Researcher: The target is an acyl carrier protein from Bacillaceae: MTNSQKIKEVLVQLKTEVQTIDSDASWGKAIEKHDLILIGENFNKIDSIEFCHSLKEIHNIDISYGDLLQIIPTLCDSLNMKNEPAFFGEDTSKLAGYYIELF

The starting nanobody, numbered sequentially, is: QVQLQESGGGLVQPGGSLRLSCAASGFTFSFSVLRWYRQAPGEEREFVAFIDWDGKEKNYADSVKGRFTISRDNGKNTLYLQMNSLKPEDTAVYFCVARSVDEGSSWGQGTQVTVSS

Predicted complex (target, then binder):
């Protein structure tokens, strides 16, 4: 299975688990299980730096940050997940990462 | 090499305030996400607060929401935690944690906060 396919499966797993969160206790368990912080007004977003860490340390998927950034738009499109690029200040030539909306 | 040094801890009465700082070096600070953790004696480390690379997205443990504010100054390579309305249960060693694309998680040495009447 390719890293892209493995990462796609992780996104599906995260979406399913985040959609079942119904308390502060279940928020704490999701953070602990994936070592990820959920952000956004609906706590449905993850950032790509945290995601890369979780992929490497929790899911044992060895991918560079640069390679991850290259595949995020395609993975999100295939899963009907929105993604939003983030930049250092106003310089849009320097991509800092993505925010991924799991739902 | 990554270095994180916390400061600003101390002894304070309940209802008081403290501001923690974490000075960072050895990595591109503006290209990192940051967390505060704390650990009381005999307890596991507990998440306190998170801030993304430009400070737009933040998250807090439920036990500190409305009382603590995380912030960062990328020009000074410094992470902050403003702690207000302190309670005895906030007594712990507080750690800053950095995650950058080049270095997994890096932890500071910690600073002691003691809230006692």

Modeller: All structures and binding effects here are predictions, and experiments might disagree.

Researcher: What do F31L and R99Y do? In CDR1, F31 touches target F88; in CDR3, R99 meets target H53 and forms salt bridges with D35 and E50.

Modeller: Computed binding goes up, making this the working design. L31 reaches target F88 and A96, while binder Y99 hydrogen-bonds to target D35 and lies against E50 and H53. Better packing may outweigh the lost salt bridges, though neither mutation is isolated.

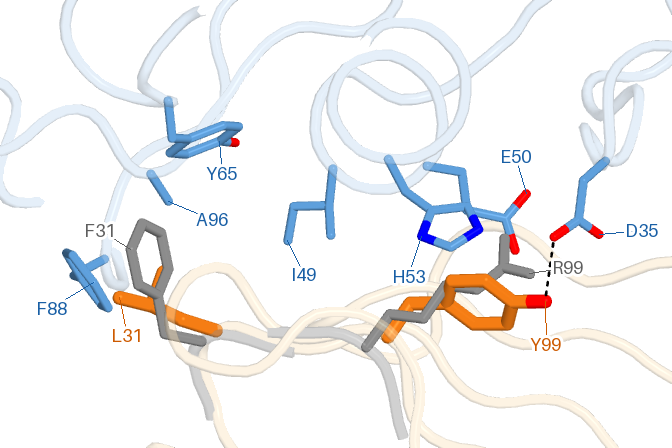
F31L and R99Y near target D35, H53 and F88, with old side chains gray, new ones orange and target residues blue. Throughout, dashed lines are the polar contacts of just the one model drawn; the description keeps to bonds found in a majority of the models.

Researcher: And V33T with S105K? V33 in CDR1 contacts target D47, I49 and E50; S105 in CDR3 grazes H53.

Modeller: The predicted effect is positive, and both carry forward. T33 hydrogen-bonds to target E50, while K105 pairs with D35 and touches H53. Both plausibly suit this acidic surface.

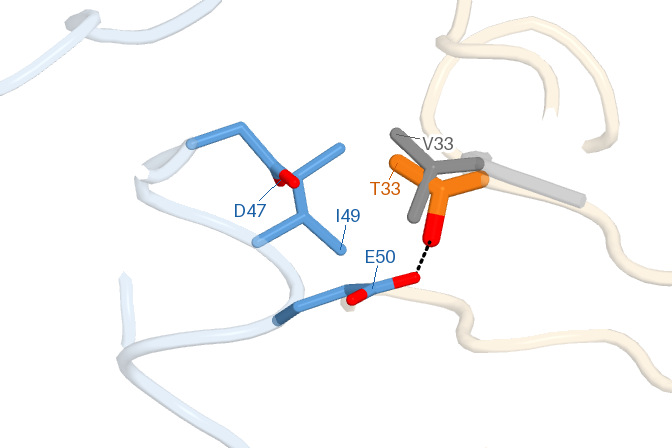
V33T beside target D47, I49 and E50.

Researcher: Next come F50Y, Y99R and V101S. F50 in CDR2 covers target I37, I39 and E50, binder Y99 bonds to D35, and V101 in CDR3 touches I49 and Y65.

Modeller: The calculation strongly disfavors this mutant. Y50 bonds to target D47 and R99 gains salt bridges, but S101 loses I49. Reduced hydrophobic contact may contribute.

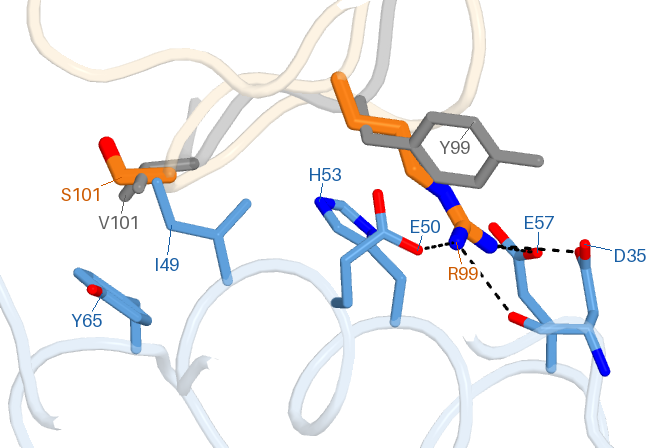
Y99R and V101S near target D35, I49 and Y65.

Researcher: What about R35P with Y99G? R35 in CDR1 pairs with target D35 and E50; binder Y99 also contacts both.

Modeller: It is expected to be a much weaker binder, with no reliable placement. Removing both side chains probably leaves those acids unpartnered.

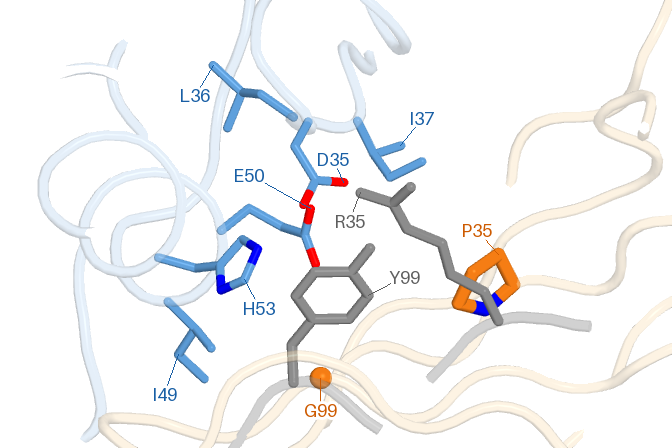
R35P and Y99G near target D35 and E50.

Researcher: Suppose T33V and Y99R restore the original residues, replacing those that bond to target E50 and D35?

Modeller: The modelled interaction gets weaker. V33 cannot hydrogen-bond, and R99's salt bridges to target D35, E50 and E57 apparently don't compensate for the changes.

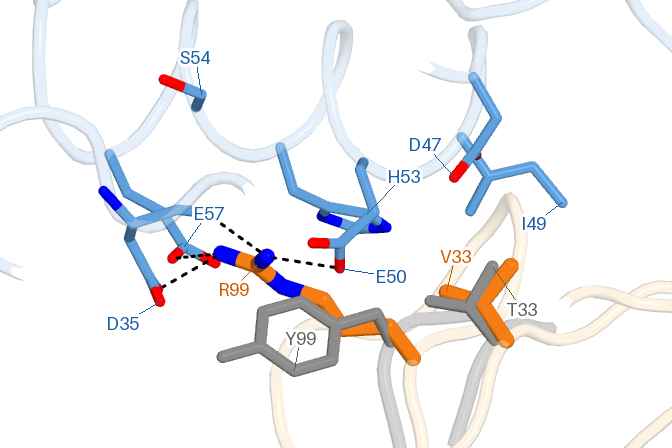
T33V and Y99R near target D35, E50 and E57.

Researcher: How about L31I and R35G? L31 touches target F88 and A96, and R35 bridges D35 and E50.

Modeller: Computed binding falls sharply, and the complex is uncertain. Losing arginine's charge seems likelier to matter than rearranging leucine's branch.

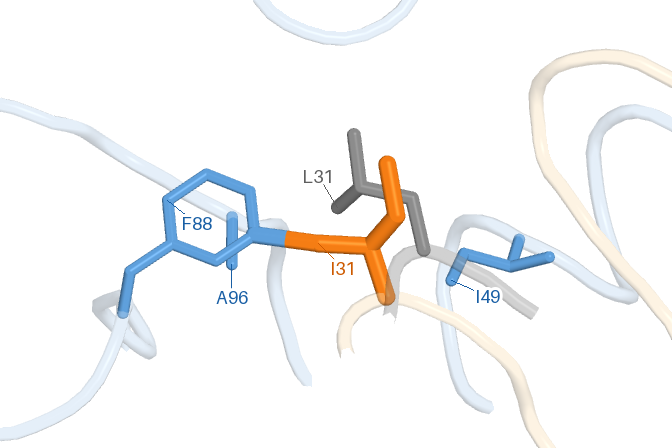
L31I beside target F88 and A96.

Researcher: And R35G with T33L and S100G? Besides R35's salt bridges, T33 bonds to target E50, and S100 in CDR3 brushes I49.

Modeller: The predicted effect is strongly negative, again without a trustworthy structure. Target E50 would lose polar partners at binder positions 33 and 35, a plausible cause.

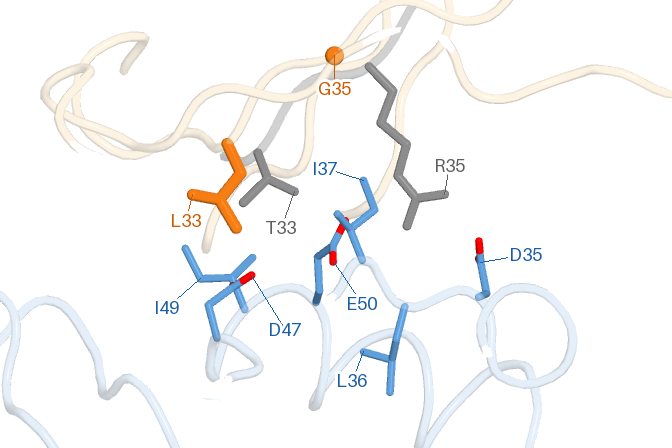
T33L and R35G near target D35, I49 and E50.

Researcher: What of S32M, R35L and Y99T? S32 in CDR1 skims target I49, while binder R35 and Y99 engage D35 and E50.

Modeller: The modelled interaction gets much weaker. M32 adds little and T99 bonds to target E50, but L35 keeps only I37. A hydrophobic side chain apparently cannot replace arginine there.

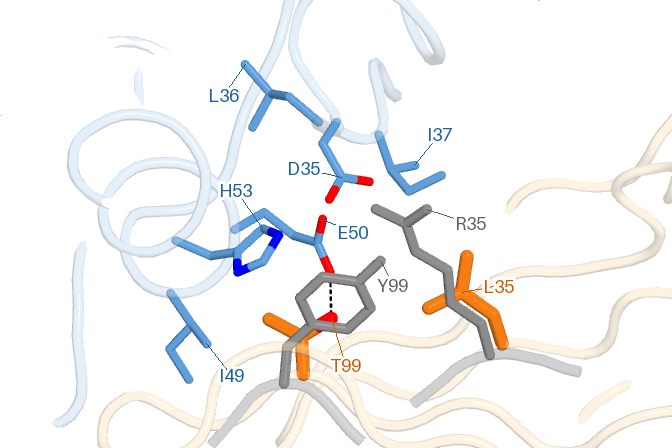
R35L and Y99T near target D35, I37 and E50.

Researcher: Consider L31T, W53I and Y99F. L31 touches target F88 and A96; W53 in CDR2 covers target D47, I49, A86 and Y99; binder Y99 bonds to D35.

Modeller: Computed binding is essentially unchanged, so the working design stays. T31 and I53 touch target F88, and F99 retains E50 and H53. This suggests the ring at binder position 99 matters more than its hydroxyl.

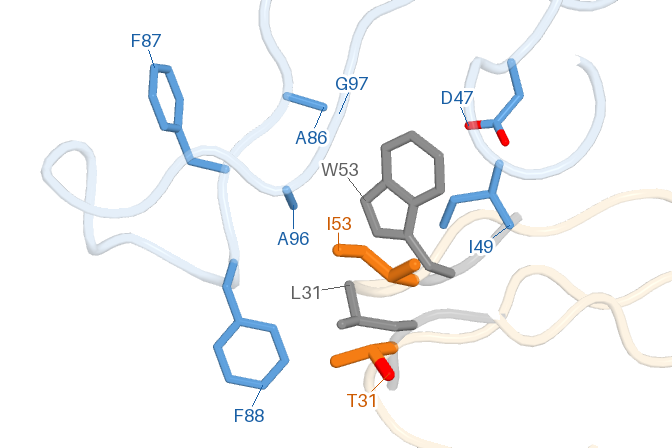
L31T and W53I near target I49, A86 and F88.

Researcher: And L31K, Y99N and K105I? L31 rests on target F88 and A96, while binder Y99 and K105 both engage D35 and H53.

Modeller: This mutant is heavily disfavored by the calculation. K31 keeps target F88 and N99 bonds to E50, but neither N99 nor I105 holds D35, which may explain the drop.

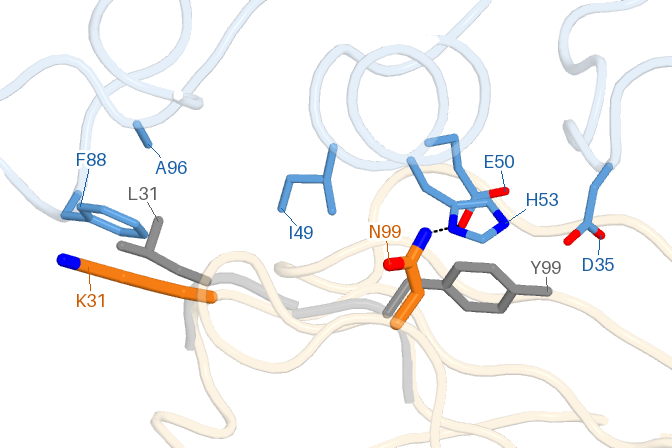
L31K and Y99N near target D35, E50 and F88.

Researcher: What happens with L31I and E57M? L31 contacts target F88 and A96; binder E57 in CDR2 touches target I39 and Y99 and bonds to G40's backbone.

Modeller: The predicted effect is neutral, and neither is kept. I31 retains target F88; M57 preserves the packing without the hydrogen bond, which seems dispensable. Tolerance of L31I also points to R35G in their earlier pairing.

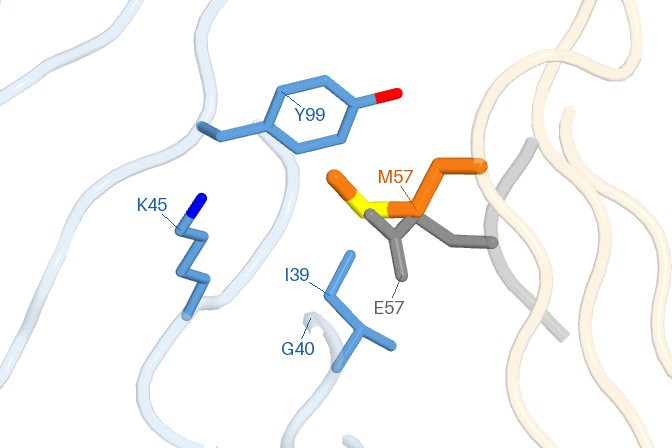
E57M beside target I39, G40 and Y99.

Researcher: How do L31T, F50Y and D52N fare? L31 meets target F88 and A96, F50 covers I37 and I39, and D52 in CDR2 bonds to target Y99.

Modeller: Computed binding holds steady, so nothing carries forward. T31 loses target A96, N52 preserves its hydrogen bond, and Y50 adds one to D47 without evident net benefit.

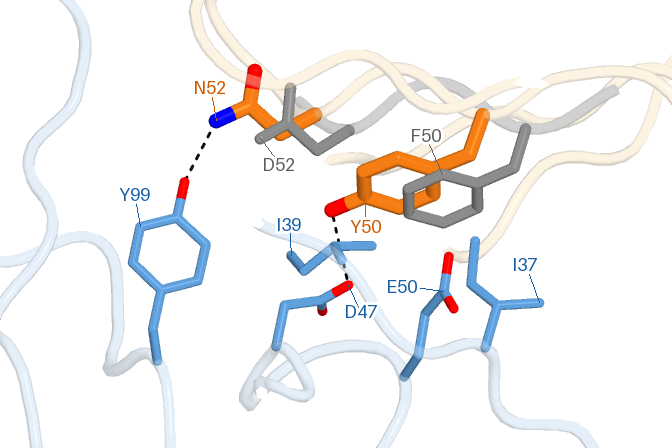
F50Y and D52N near target I37, D47 and Y99.

Researcher: What about larger aromatics, Y99W and K105F, replacing residues that contact target D35 and H53?

Modeller: It is expected to be a far weaker binder, and its placement is unresolved. Crowding or the lost salt bridge could be responsible.

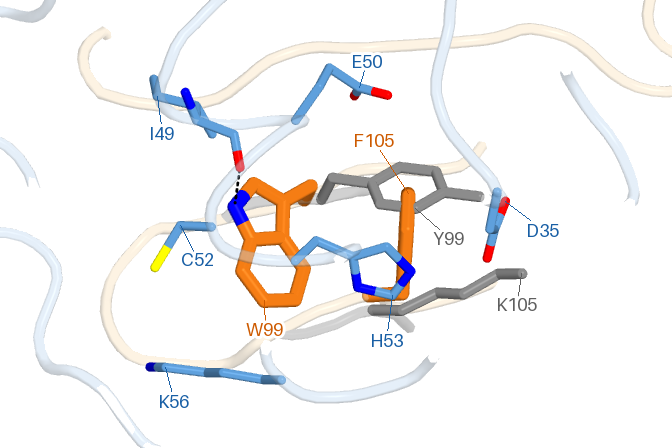
Y99W and K105F near target D35 and H53.

Researcher: And K56R, S100P and G104P? Binder K56 in CDR2 and G104 in CDR3 make no lasting contact; S100 grazes target I49.

Modeller: The calculation favors this mutant, which becomes the working design. R56 brushes target F87, P104 brushes H53, and P100's backbone bonds to H53. Binder D102 now pairs with target K56 and bonds to Y65's backbone. The prolines may stiffen CDR3 in a useful shape, though their contribution isn't isolated.

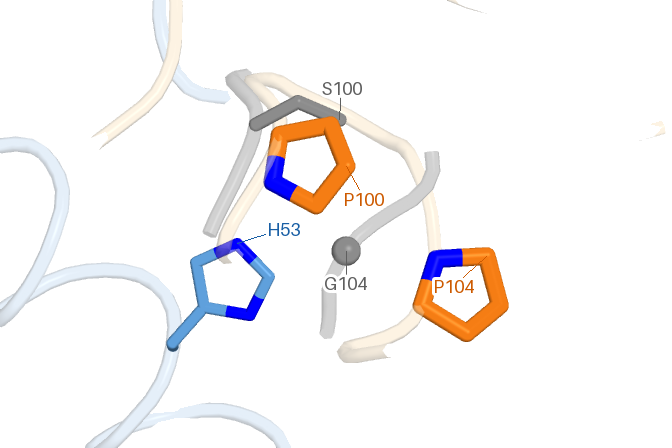
S100P and G104P beside target H53.

Researcher: What do N59L and Y99Q do? N59 in CDR2 touches target I37 and F43 and bonds to L38's backbone; binder Y99 contacts D35 and H53.

Modeller: Computed binding goes down steeply. L59 trades its contacts for target W27, Q99 keeps only H53, and binder R35 loses its bond to D35's backbone. The grip on that target loop probably loosens.

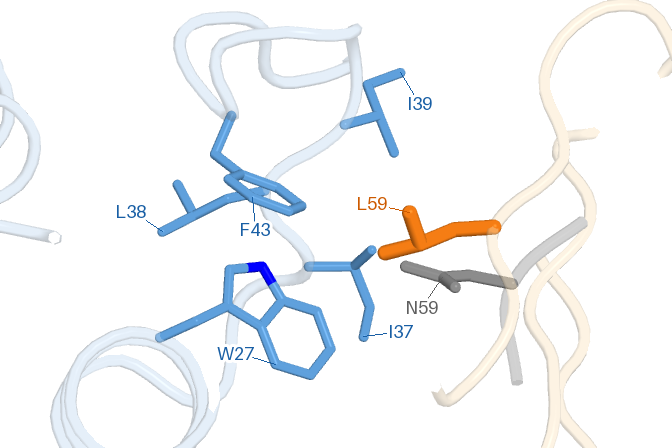
N59L near target W27, I37, L38 and F43.

Researcher: How about F50I with K105R? F50 covers target I37, I39 and E50, and K105 pairs with D35.

Modeller: The modelled interaction is about the same, leaving the working design in place. I50 loses target I39 but keeps the rest, and R105 preserves the salt bridge, so either positive residue seems adequate.

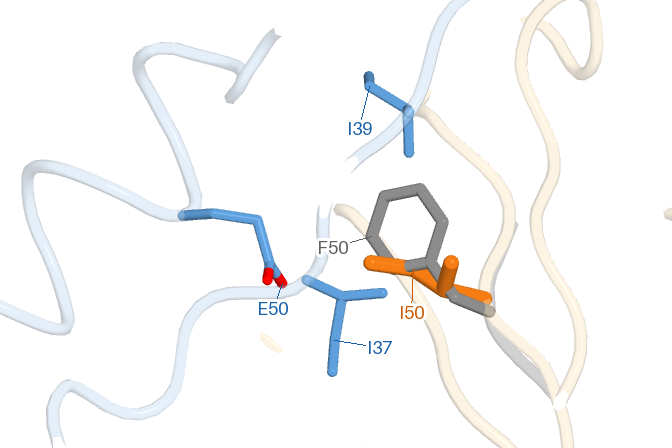
F50I beside target I37, I39 and E50.

Researcher: And Y99G with P100L? Binder Y99 contacts target D35 and H53, and P100's backbone bonds to H53.

Modeller: The predicted effect is negative. L100 keeps the backbone bond, but G99 hardly reaches the target. Lost ring packing or a looser loop could account for it.

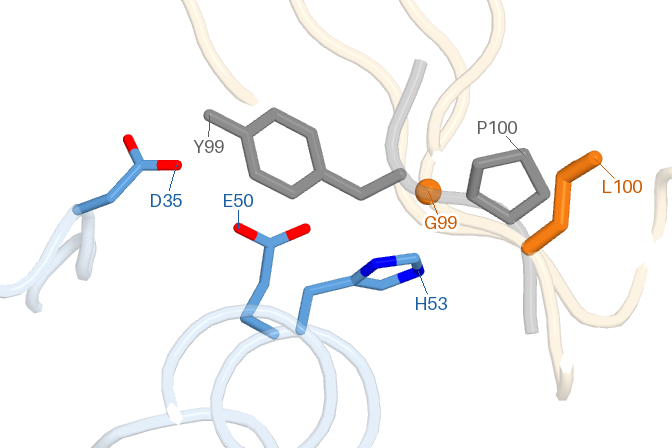
Y99G and P100L near target D35 and H53.

Researcher: What about R35Y and F50L? R35 bridges target D35 and E50, and F50 covers I37, I39 and E50.

Modeller: The calculation strongly disfavors it, and the nanobody shifts. Y35 finds no stable partner, while L50 keeps only target I37. Since F50I is tolerated alongside K105R, losing arginine is the likelier cause.

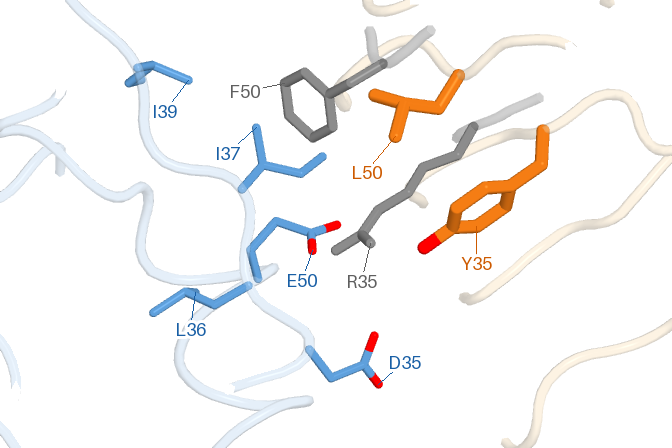
R35Y and F50L near target D35, I37 and E50.

Researcher: Which design is best overall?

Modeller: The one carrying F31L, V33T, K56R, R99Y, S100P, G104P and S105K, expected to be a much stronger binder than the start: QVQLQESGGGLVQPGGSLRLSCAASGFTFSLSTLRWYRQAPGEEREFVAFIDWDGREKNYADSVKGRFTISRDNGKNTLYLQMNSLKPEDTAVYFCVAYPVDEPKSWGQGTQVTVSS

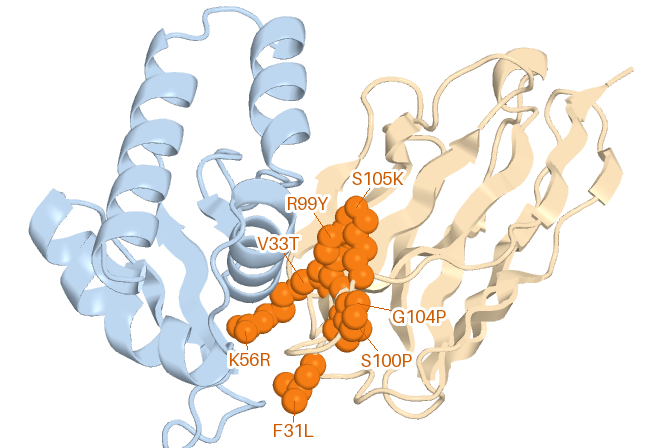
The final complex, with the target pale blue, the binder pale orange and changed side chains as orange spheres.

Researcher: So what does this target want from a binder?

Modeller: The predictions favor complementing its acidic D35 and E50 with binder R35, a small hydrogen-bonding T33, and lysine or arginine at 105. Binder position 99 appears to prefer tyrosine or phenylalanine against target H53, within a CDR3 whose prolines may help present D102 to target K56. They also favor keeping binder N59 against target L38's backbone and hydrophobic residues at 50 and 101, against target I37 and I49. Binder positions 31, 52, 53 and 57 accept some variation.

Above all, avoid replacing binder R35, since every mutant doing so has much weaker predicted binding. Small, polar or bulkier replacements for the ring at binder position 99 also look unfavorable, although these mutations always come with others.